# Designing a nanobody against a Bacilli tetratricopeptide repeat protein

The target is the tetratrico peptide repeat group 5 domain-containing protein from Bacilli.

Target sequence: MSSEELEDALLGLGSTYRTLGEYEKSKQIFLKGMETYPDNKAIQTFYAMTLYNLKEHSKAMEILLNCLTETTKDPAILSYRKAIDFYSNQLDRLWK

Starting nanobody, numbered sequentially along the chain: EVQLVESGGGLVQAGGSLRLSCVASGITSPLKWMAWYRQPPGNERDWVATIVAGITLYADSVKGRFTVSRDNAKNTLYLQMNSLEPEDTATYYCWDQTRGIWGQGTLVTVSS

Computed backbone of the complex, before any changes:
């Protein structure tokens, strides 16, 4: 199996398990995918969806916000990159 | 425009076999994440089988009786259905998960 085929298989199986409600199986597949392909933003994005289903909402948001700032070409979003990155892992924190 | 067209449905006696086909047209890249779903009369669409990079997954109700396969040269997904039961009566749909598209469905009726 080529590297591209394995990359696609991990993404597709993880997504398939999530849509079937097998969230823990989906999570394990995506963790393997990110270990093998750490730069693949699609795997990270689908992993965050599975985390949402597992009620790990804060971690899901962190991953998606990091993916957003790392992949966007929108100049308005880019102008807030430092702020988005700063809040991404502390969304529940109050700044008084 | 990408289209999926299922065929091979029909009336079959319990214990019989059918082979469904799903032909993809208008595609510019190979089939990847493909699945079969079925909708029994008056019910919701249920997952049947998935194929991803040669890896196959099956619903418990069809394990050992159904086999999903793919012919890349023909852009065709197959579902071989053996030992059919009246509970397998449904409209069977091909699903391209990569592209987010459904086929039109093919009706399978299993009589006792």
């Amino acid at each position: 199996m080529s590297s591209e085929e394995l990359e696609d298989a991990l993404l597709g199986l993880g997504s398939t398990y999530r849509t079937l409600g097998e969230y823990e199986k989906s999570k394990q597949i995506f963790l393997k995918g990110m270990e093998t392909y750490p730069d693949n933003k699609a795997i990270q994005t689908f992993y965050a969806m599975t985390l949402y289903n597992l009620k790990e909402h804060s971690k899901a948001m962190e991953i998606l916000l990091n993916c957003l700032t790392e992949t966007t070409k929108d100049p308005a979003i880019l102008s807030y990159r430092k702020a988005i990155d700063f809040y991404s892992n502390q969304l529940d924190r109050l700044w008084k | 425009e990408v289209q999926l067209v299922e065929s091979g449905g029909g009336l079959v006696q319990a214990g019989g076999s059918l082979r469904l086909s799903c032909v993809a047209s208008g595609i510019t890249s190979p089939l990847k994440w493909m699945a079969w779903y079925r909708q029994p009369p008056g019910n919701e669409r249920d997952w049947v089988a998935t194929i991803v990079a040669g890896i196959t997954l099956y619903a418990d109700s069809v394990k050992g009786r159904f086999t999903v396969s793919r012919d890349n040269a023909k852009n065709t997904l197959y579902l071989q259905m053996n030992s059919l039961e009246p509970e397998d009566t449904a409209t069977y749909y091909c699903w391209d998960q990569t592209r987010g598209i459904w086929g039109q469905g093919t009706l399978v009726t299993v009589s006792s």

All structures and binding changes here are computed by a model, not measured.

1. The first mutant is Lys32His/Gln97His. The binder's Lys32, in CDR1, forms a salt bridge with target Asp8, while Gln97, in CDR3, hydrogen-bonds to target Ser15 and Thr16. Were the binder to take on both swaps, the predicted result would be a loss of binding. No reliable bound structure emerges, but a mostly neutral histidine is probably a poor substitute for lysine opposite an acid.

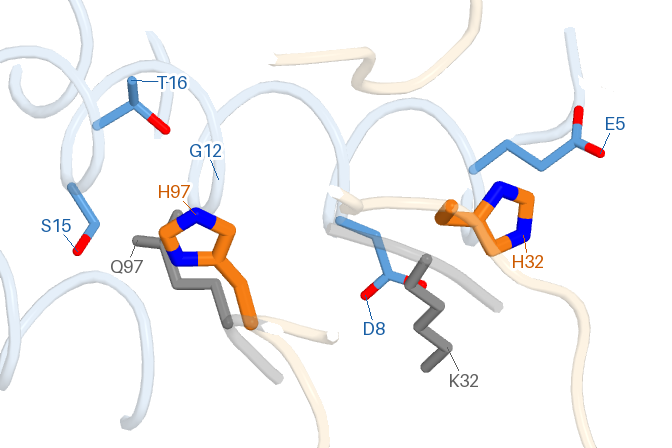
Lys32His/Gln97His near target Asp8, Ser15 and Thr16, with old side chains gray, new ones orange and target residues blue. Each close-up shows one of several predicted models, with close polar atoms joined by dashes; only those that persist from model to model count as bonds in the text.

2. Trp33Phe/Leu57Tyr changes a CDR1 tryptophan lying against target Leu11 and Gly12, and a CDR2 leucine touching target Leu13 and Tyr17. As a variant of the starting design, it is a weaker predicted binder. Its contacts are uncertain. Phenylalanine may cover too little of the surface that glycine leaves open, or tyrosine may be too bulky.

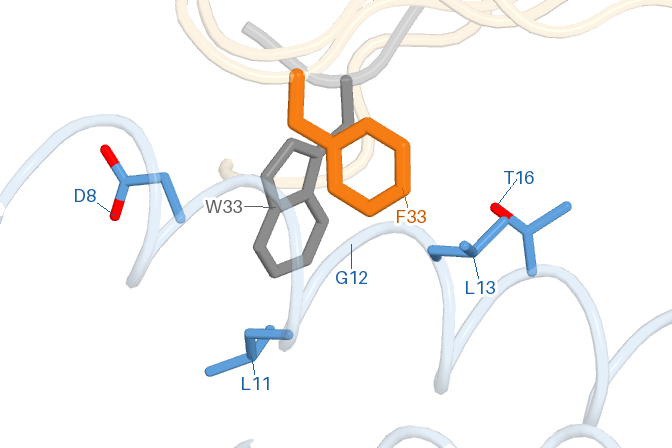
Trp33Phe beside target Asp8, Leu11 and Gly12.

3. Val52Ile enlarges a CDR2 side chain that rests on target Ala9 and Gly12. The binder bearing it is expected to stick less well than the starting design. The model cannot place it reliably, but a penalty for one extra carbon suggests a close fit against these small helix residues.

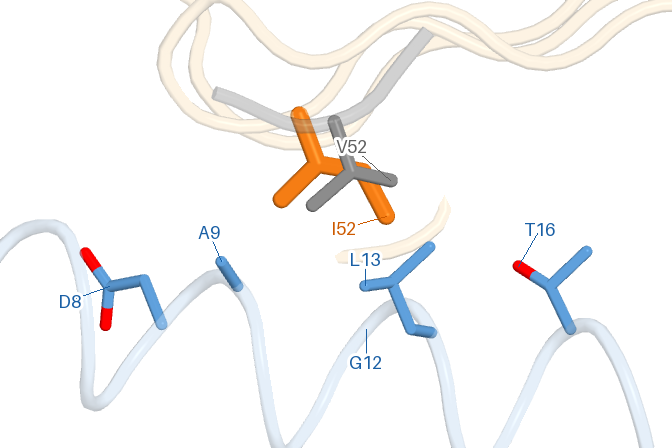
Val52Ile beside target Ala9, Gly12 and Leu13.

4. Next comes Ala53Val/Gln97His/Thr98Gly. In CDR2, Ala53 touches target Ala9; in CDR3, Gln97 hydrogen-bonds to target Ser15 and Thr16, and Thr98 has no lasting contact. Taking on these swaps would improve predicted binding, so all three carry forward. Val53 reaches target Glu5 and Asp8 as well as Ala9, while His97 keeps the bond to Ser15 and lies against it and Thr19. Broader packing may explain the gain, though no single swap can be credited.

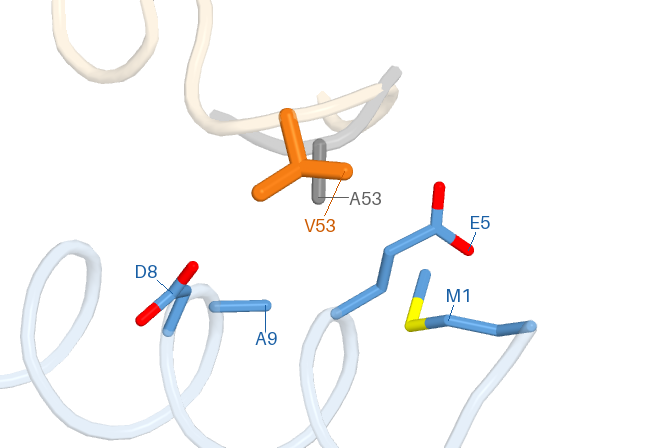
Ala53Val beside target Glu5, Asp8 and Ala9.

5. Trp33Leu/Val52Pro/Leu57Phe replaces the side chains covering target Asp8, Ala9, Leu11, Gly12, Leu13 and Tyr17. The binder's Trp33 now also hydrogen-bonds to the Asp8 backbone. Against the best design so far, this is a much weaker binder in the model, with no dependable structure. Leucine cannot make that hydrogen bond, and proline may distort CDR2.

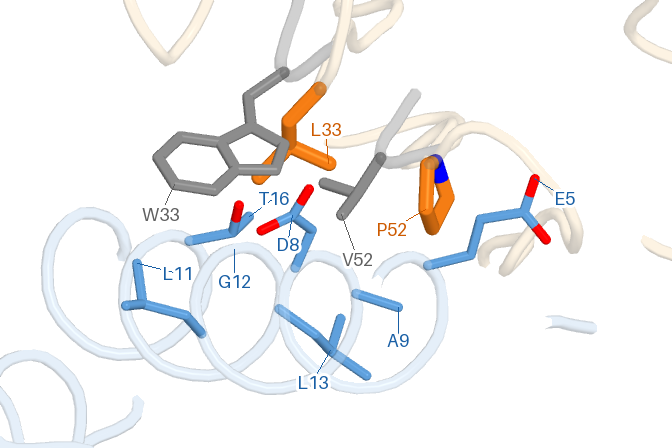
Trp33Leu/Val52Pro near target Asp8, Ala9, Leu11 and Gly12.

6. Val53Leu/His97Asn alters the valine against target Glu5, Asp8 and Ala9, and the histidine against target Ser15 and Thr19. This binder is predicted to stick far worse than the best design so far. Its placement is unresolved; leucine may fit poorly where the shorter valine sits, and asparagine offers less packing surface than a ring.

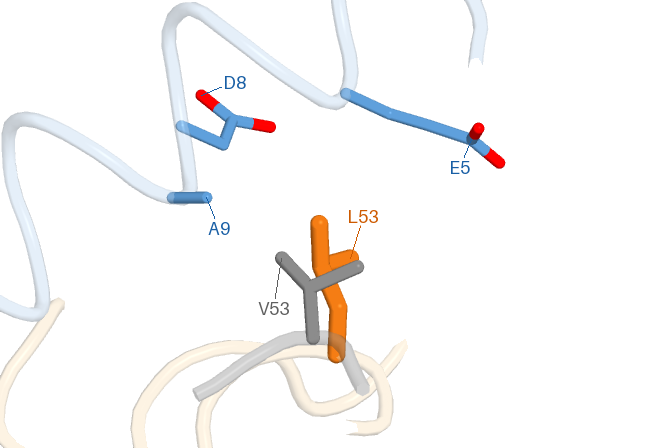
Val53Leu beside target Glu5, Asp8 and Ala9.

7. Trp33Leu/Val53Ile/Leu57Ile changes the tryptophan over target Asp8, Leu11 and Gly12, the valine by target Glu5, Asp8 and Ala9, and the leucine on target Leu13 and Tyr17. Were the binder to adopt these, computed binding would fall sharply. The new contacts cannot be trusted, but since every replacement is hydrophobic, shape and tryptophan's hydrogen bond may matter more than greasiness alone.

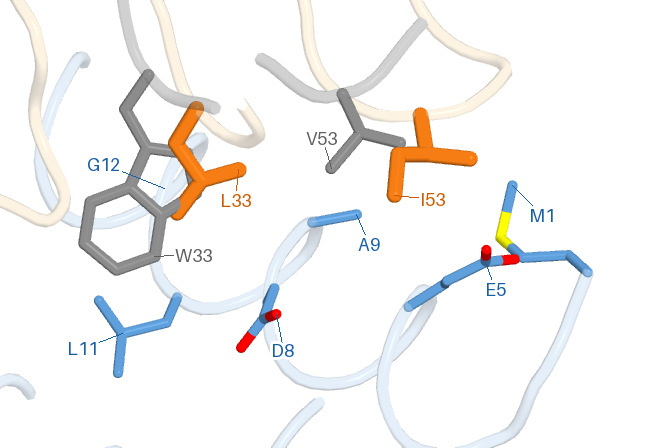
Trp33Leu/Val53Ile near target Glu5, Asp8, Ala9 and Leu11.

8. Ser29Asp puts a negative charge at a CDR1 position with no consistent target contact. This variant is a stronger predicted binder than the best design so far, and the swap is kept. Asp29 finds no steady partner on the target either, so the contacts do not explain the gain.

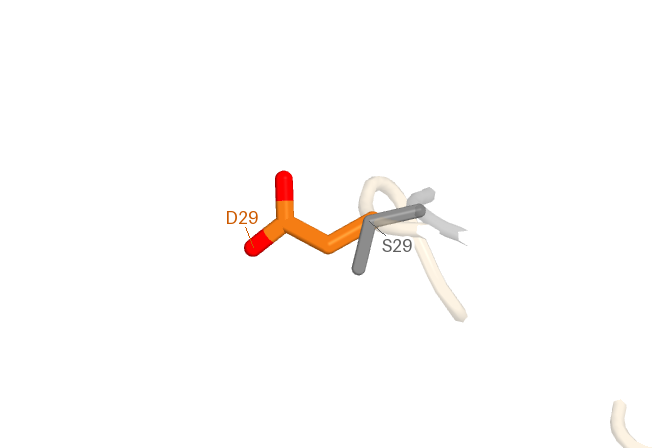
Ser29Asp, with no target residue near enough to draw.

9. Lys32Arg/Ile55Pro swaps the lysine paired with target Asp8 and a CDR2 isoleucine that grazes target Ala9 and Leu13. The binder bearing both is expected to hold far less well than the best design so far. No convincing complex results. Arginine keeps the charge, so its different shape or proline's constraint on the loop may be responsible.

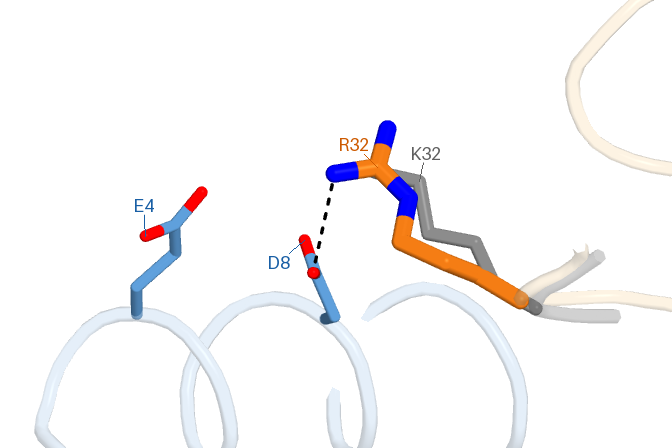
Lys32Arg near target Glu4 and Asp8.

10. Trp33Ser/Val52Leu/Leu57Gln returns to the binder residues that surround target Gly12 and extend to Asp8 and Tyr17. Making these swaps would bring a large predicted loss of binding. The model settles on no clear arrangement. Serine and glutamine probably give up hydrophobic packing, while leucine may crowd position 52.

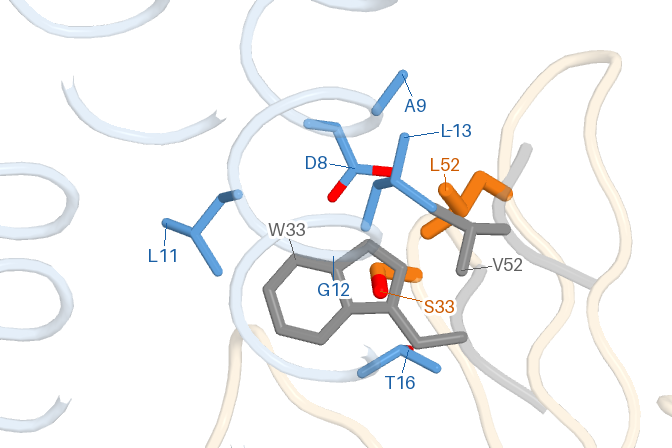
Trp33Ser/Val52Leu near target Asp8, Ala9, Leu11 and Gly12.

11. Lys32Met/Val52Ala removes the charge facing target Asp8 and trims the side chain on target Ala9 and Gly12. The mutant is computed to be a much weaker binder than the best design so far. Its contacts are unknown, but methionine cannot form a salt bridge, and alanine may leave a gap.

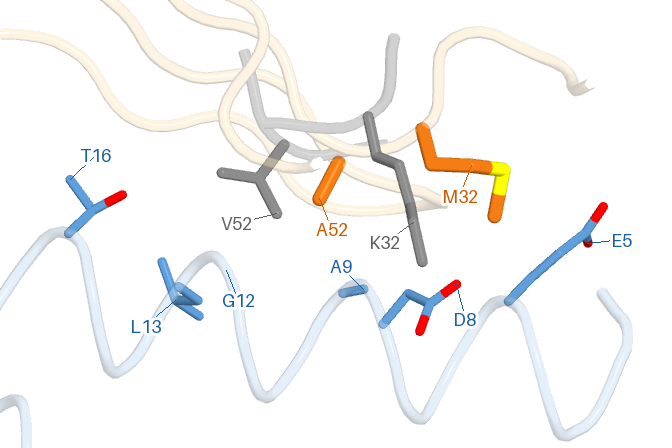
Lys32Met/Val52Ala near target Asp8, Ala9 and Gly12.

12. Thr50Ser/Gly100Ala takes a methyl group from a CDR2 residue resting on target Thr16 and adds one to a CDR3 residue with no stable contact. This binder is predicted to stick far better than the best design so far, and both swaps stay. Ser50 only brushes Thr16, and Ala100 gains no lasting contact, so these contacts offer little explanation. Serine might let the binder settle closer, or alanine might stiffen CDR3.

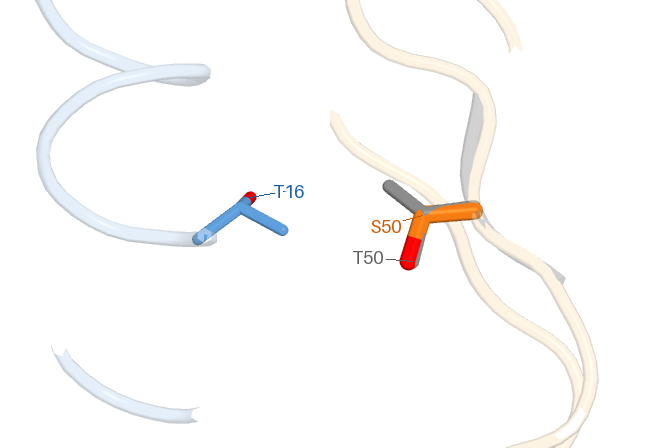
Thr50Ser beside target Thr16.

13. Lys32Arg/Val52Glu/Ile55Ala changes the partner of target Asp8, the valine now touching target Ala9, Gly12 and Leu13, and the isoleucine skimming Ala9 and Leu13. Were the binder to take these on, modelled binding would drop steeply. There is no reliable structure, though burying glutamate against a nonpolar patch is a plausible cost.

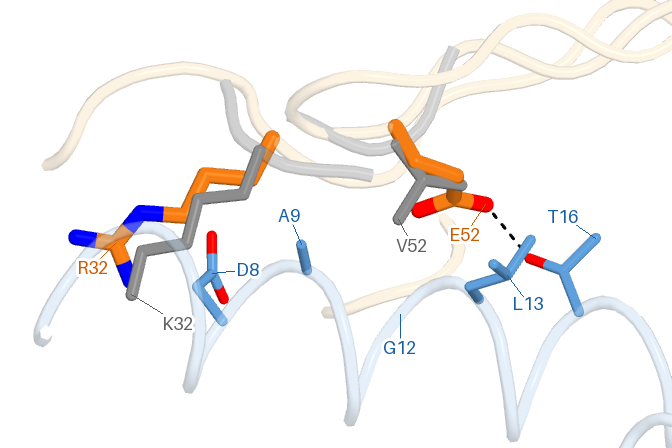
Lys32Arg/Val52Glu near target Asp8, Ala9, Gly12 and Leu13.

14. Ile55Phe places an aromatic ring where isoleucine lightly meets target Ala9 and Leu13. As a variant of the best design so far, it is a far weaker predicted binder. Phe55 does pack against both residues, but the binder's Val52 loses Ala9, and Val53 loses target Asp8 and Ala9. The ring seems to wedge its neighbors away from the helix.

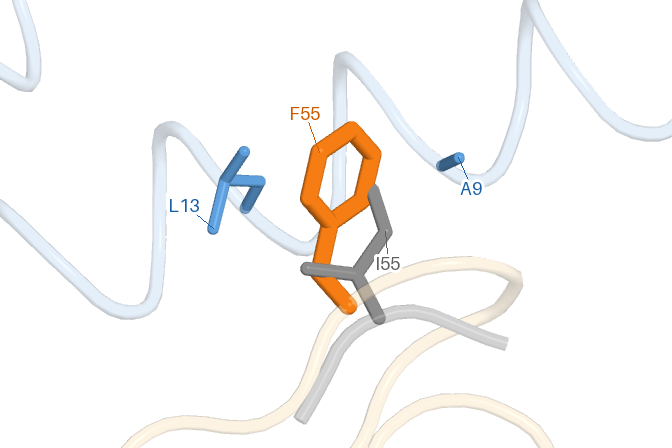
Ile55Phe beside target Ala9 and Leu13.

15. Trp33Phe/Val52Thr/Leu57Ile puts related side chains in place of those covering target Asp8, Ala9, Leu11, Gly12, Leu13 and Tyr17. The resulting binder is expected to stick much worse than the best design so far. Its position on the target is uncertain. Phenylalanine lacks tryptophan's hydrogen-bond donor, threonine adds polarity and isoleucine moves a branch, any of which could contribute.

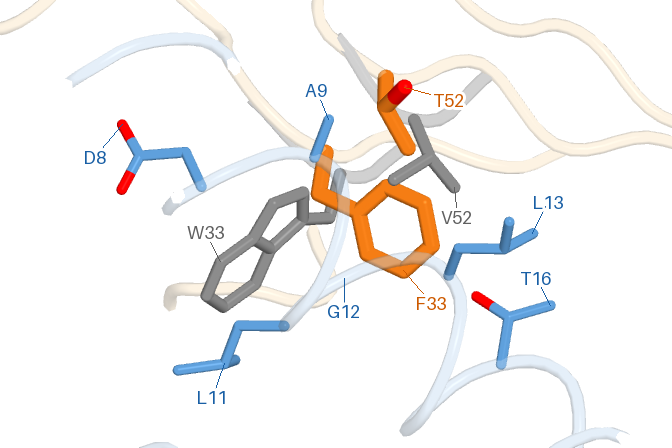
Trp33Phe/Val52Thr near target Asp8, Ala9, Leu11 and Gly12.

16. Lys32Arg/Val53Lys/His97Glu alters the lysine bridging to target Asp8, the valine on target Glu5, Asp8 and Ala9, and the histidine on target Ser15 and Thr19. Adopting it would mean a large loss of predicted binding. Arg32 keeps the salt bridge and Glu97 hydrogen-bonds to target Ser15 and Thr16, but Thr19 is released and Lys53 misses Asp8. The binder's Trp33 trades its backbone bond and packing at Asp8 for another hydrogen bond to that residue, and Val52 loses target Leu13. The polar contacts apparently cannot repay the lost packing.

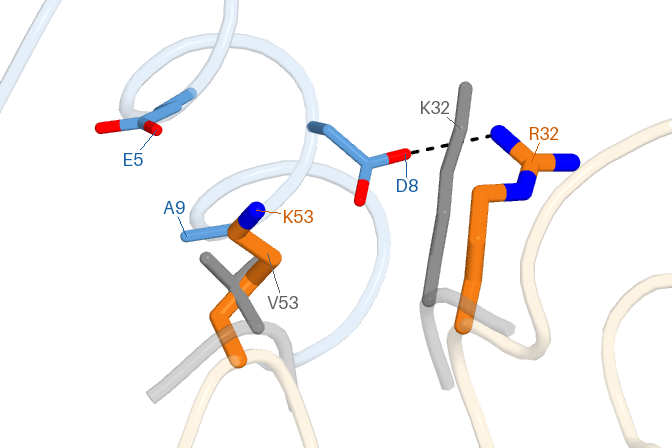
Lys32Arg/Val53Lys near target Glu5, Asp8 and Ala9.

17. Lys32Glu/Val52Met/Val53Leu reverses the charge opposite target Asp8 and lengthens the valines lying along the target from Glu5 to Leu13. In the model, this is a much weaker binder than the best design so far. No clear binding geometry emerges; repulsion from Asp8 and crowding around Ala9 are both plausible.

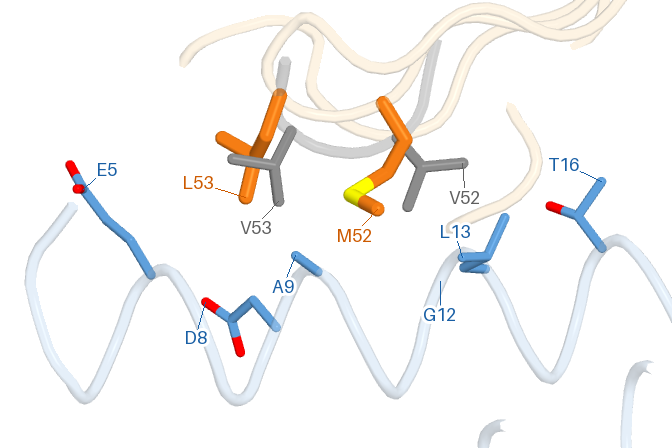
Val52Met/Val53Leu near target Glu5, Asp8, Ala9 and Gly12.

18. Ser50Thr/Leu57Ile restores threonine where serine grazes target Thr16 and reshapes the leucine on target Leu13 and Tyr17. The binder bearing both is predicted to stick worse than the best design so far. Thr50 presses on Thr16 again, and Ile57 keeps only Tyr17. Elsewhere, Trp33 loses its backbone bond and packing at target Asp8, and His97 its packing on target Ser15. The whole binder may have shifted, through either swap.

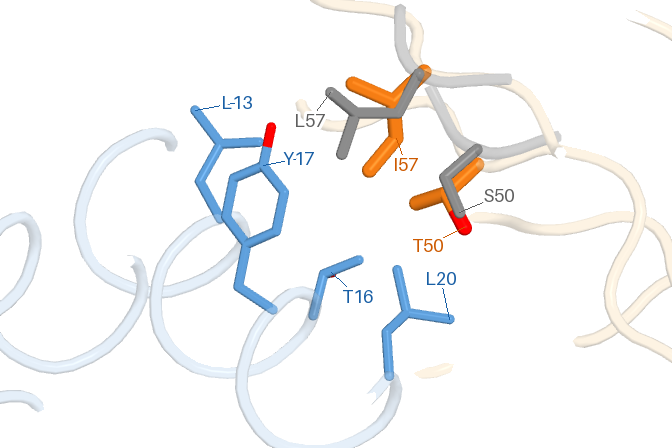
Ser50Thr/Leu57Ile near target Leu13, Thr16 and Tyr17.

The best design overall comes from mutant 12 and carries Ser29Asp/Thr50Ser/Ala53Val/Gln97His/Thr98Gly/Gly100Ala. It is predicted to bind far better than the start, with moderate confidence in its modelled interface.

Final sequence: EVQLVESGGGLVQAGGSLRLSCVASGITDPLKWMAWYRQPPGNERDWVASIVVGITLYADSVKGRFTVSRDNAKNTLYLQMNSLEPEDTATYYCWDHGRAIWGQGTLVTVSS

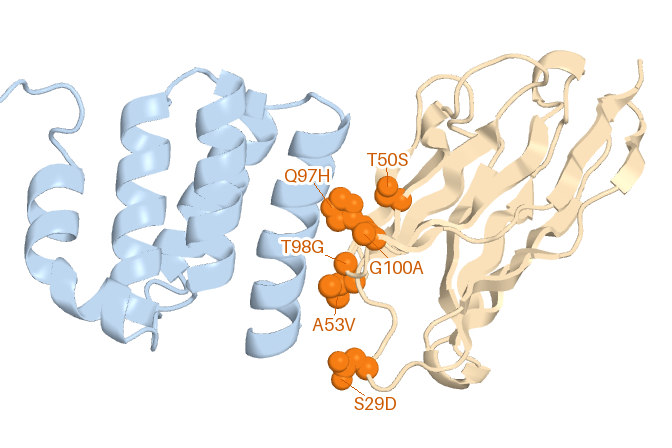
The final complex, with the target pale blue, the binder pale orange and side chains that differ from the start as orange spheres.

The predictions favor a binder that fits closely along the target's helical surface from Glu5 to Leu20. In CDR1, that means a positive Lys32 for target Asp8, and Trp33, whose broad ring covers target Leu11 and Gly12 while donating a hydrogen bond to the Asp8 backbone. In CDR2, it means compact, nonpolar valines at 52 and 53 around target Ala9, and Leu57 against target Leu13 and Tyr17. His97 supplies a hydrogen bond to target Ser15 and packing against Thr19, while framework Trp47, never varied, covers target Leu20.

The predictions also favor Asp29 and the pairing of Ser50 with Ala100, for reasons the contacts leave open. They disfavor extra bulk at binder positions 52 and 55, each shown by a single swap. On the less direct evidence of combined swaps, they also argue against shrinking Trp33, replacing Lys32 or Leu57, and putting proline or charge into the nonpolar contacts of CDR2.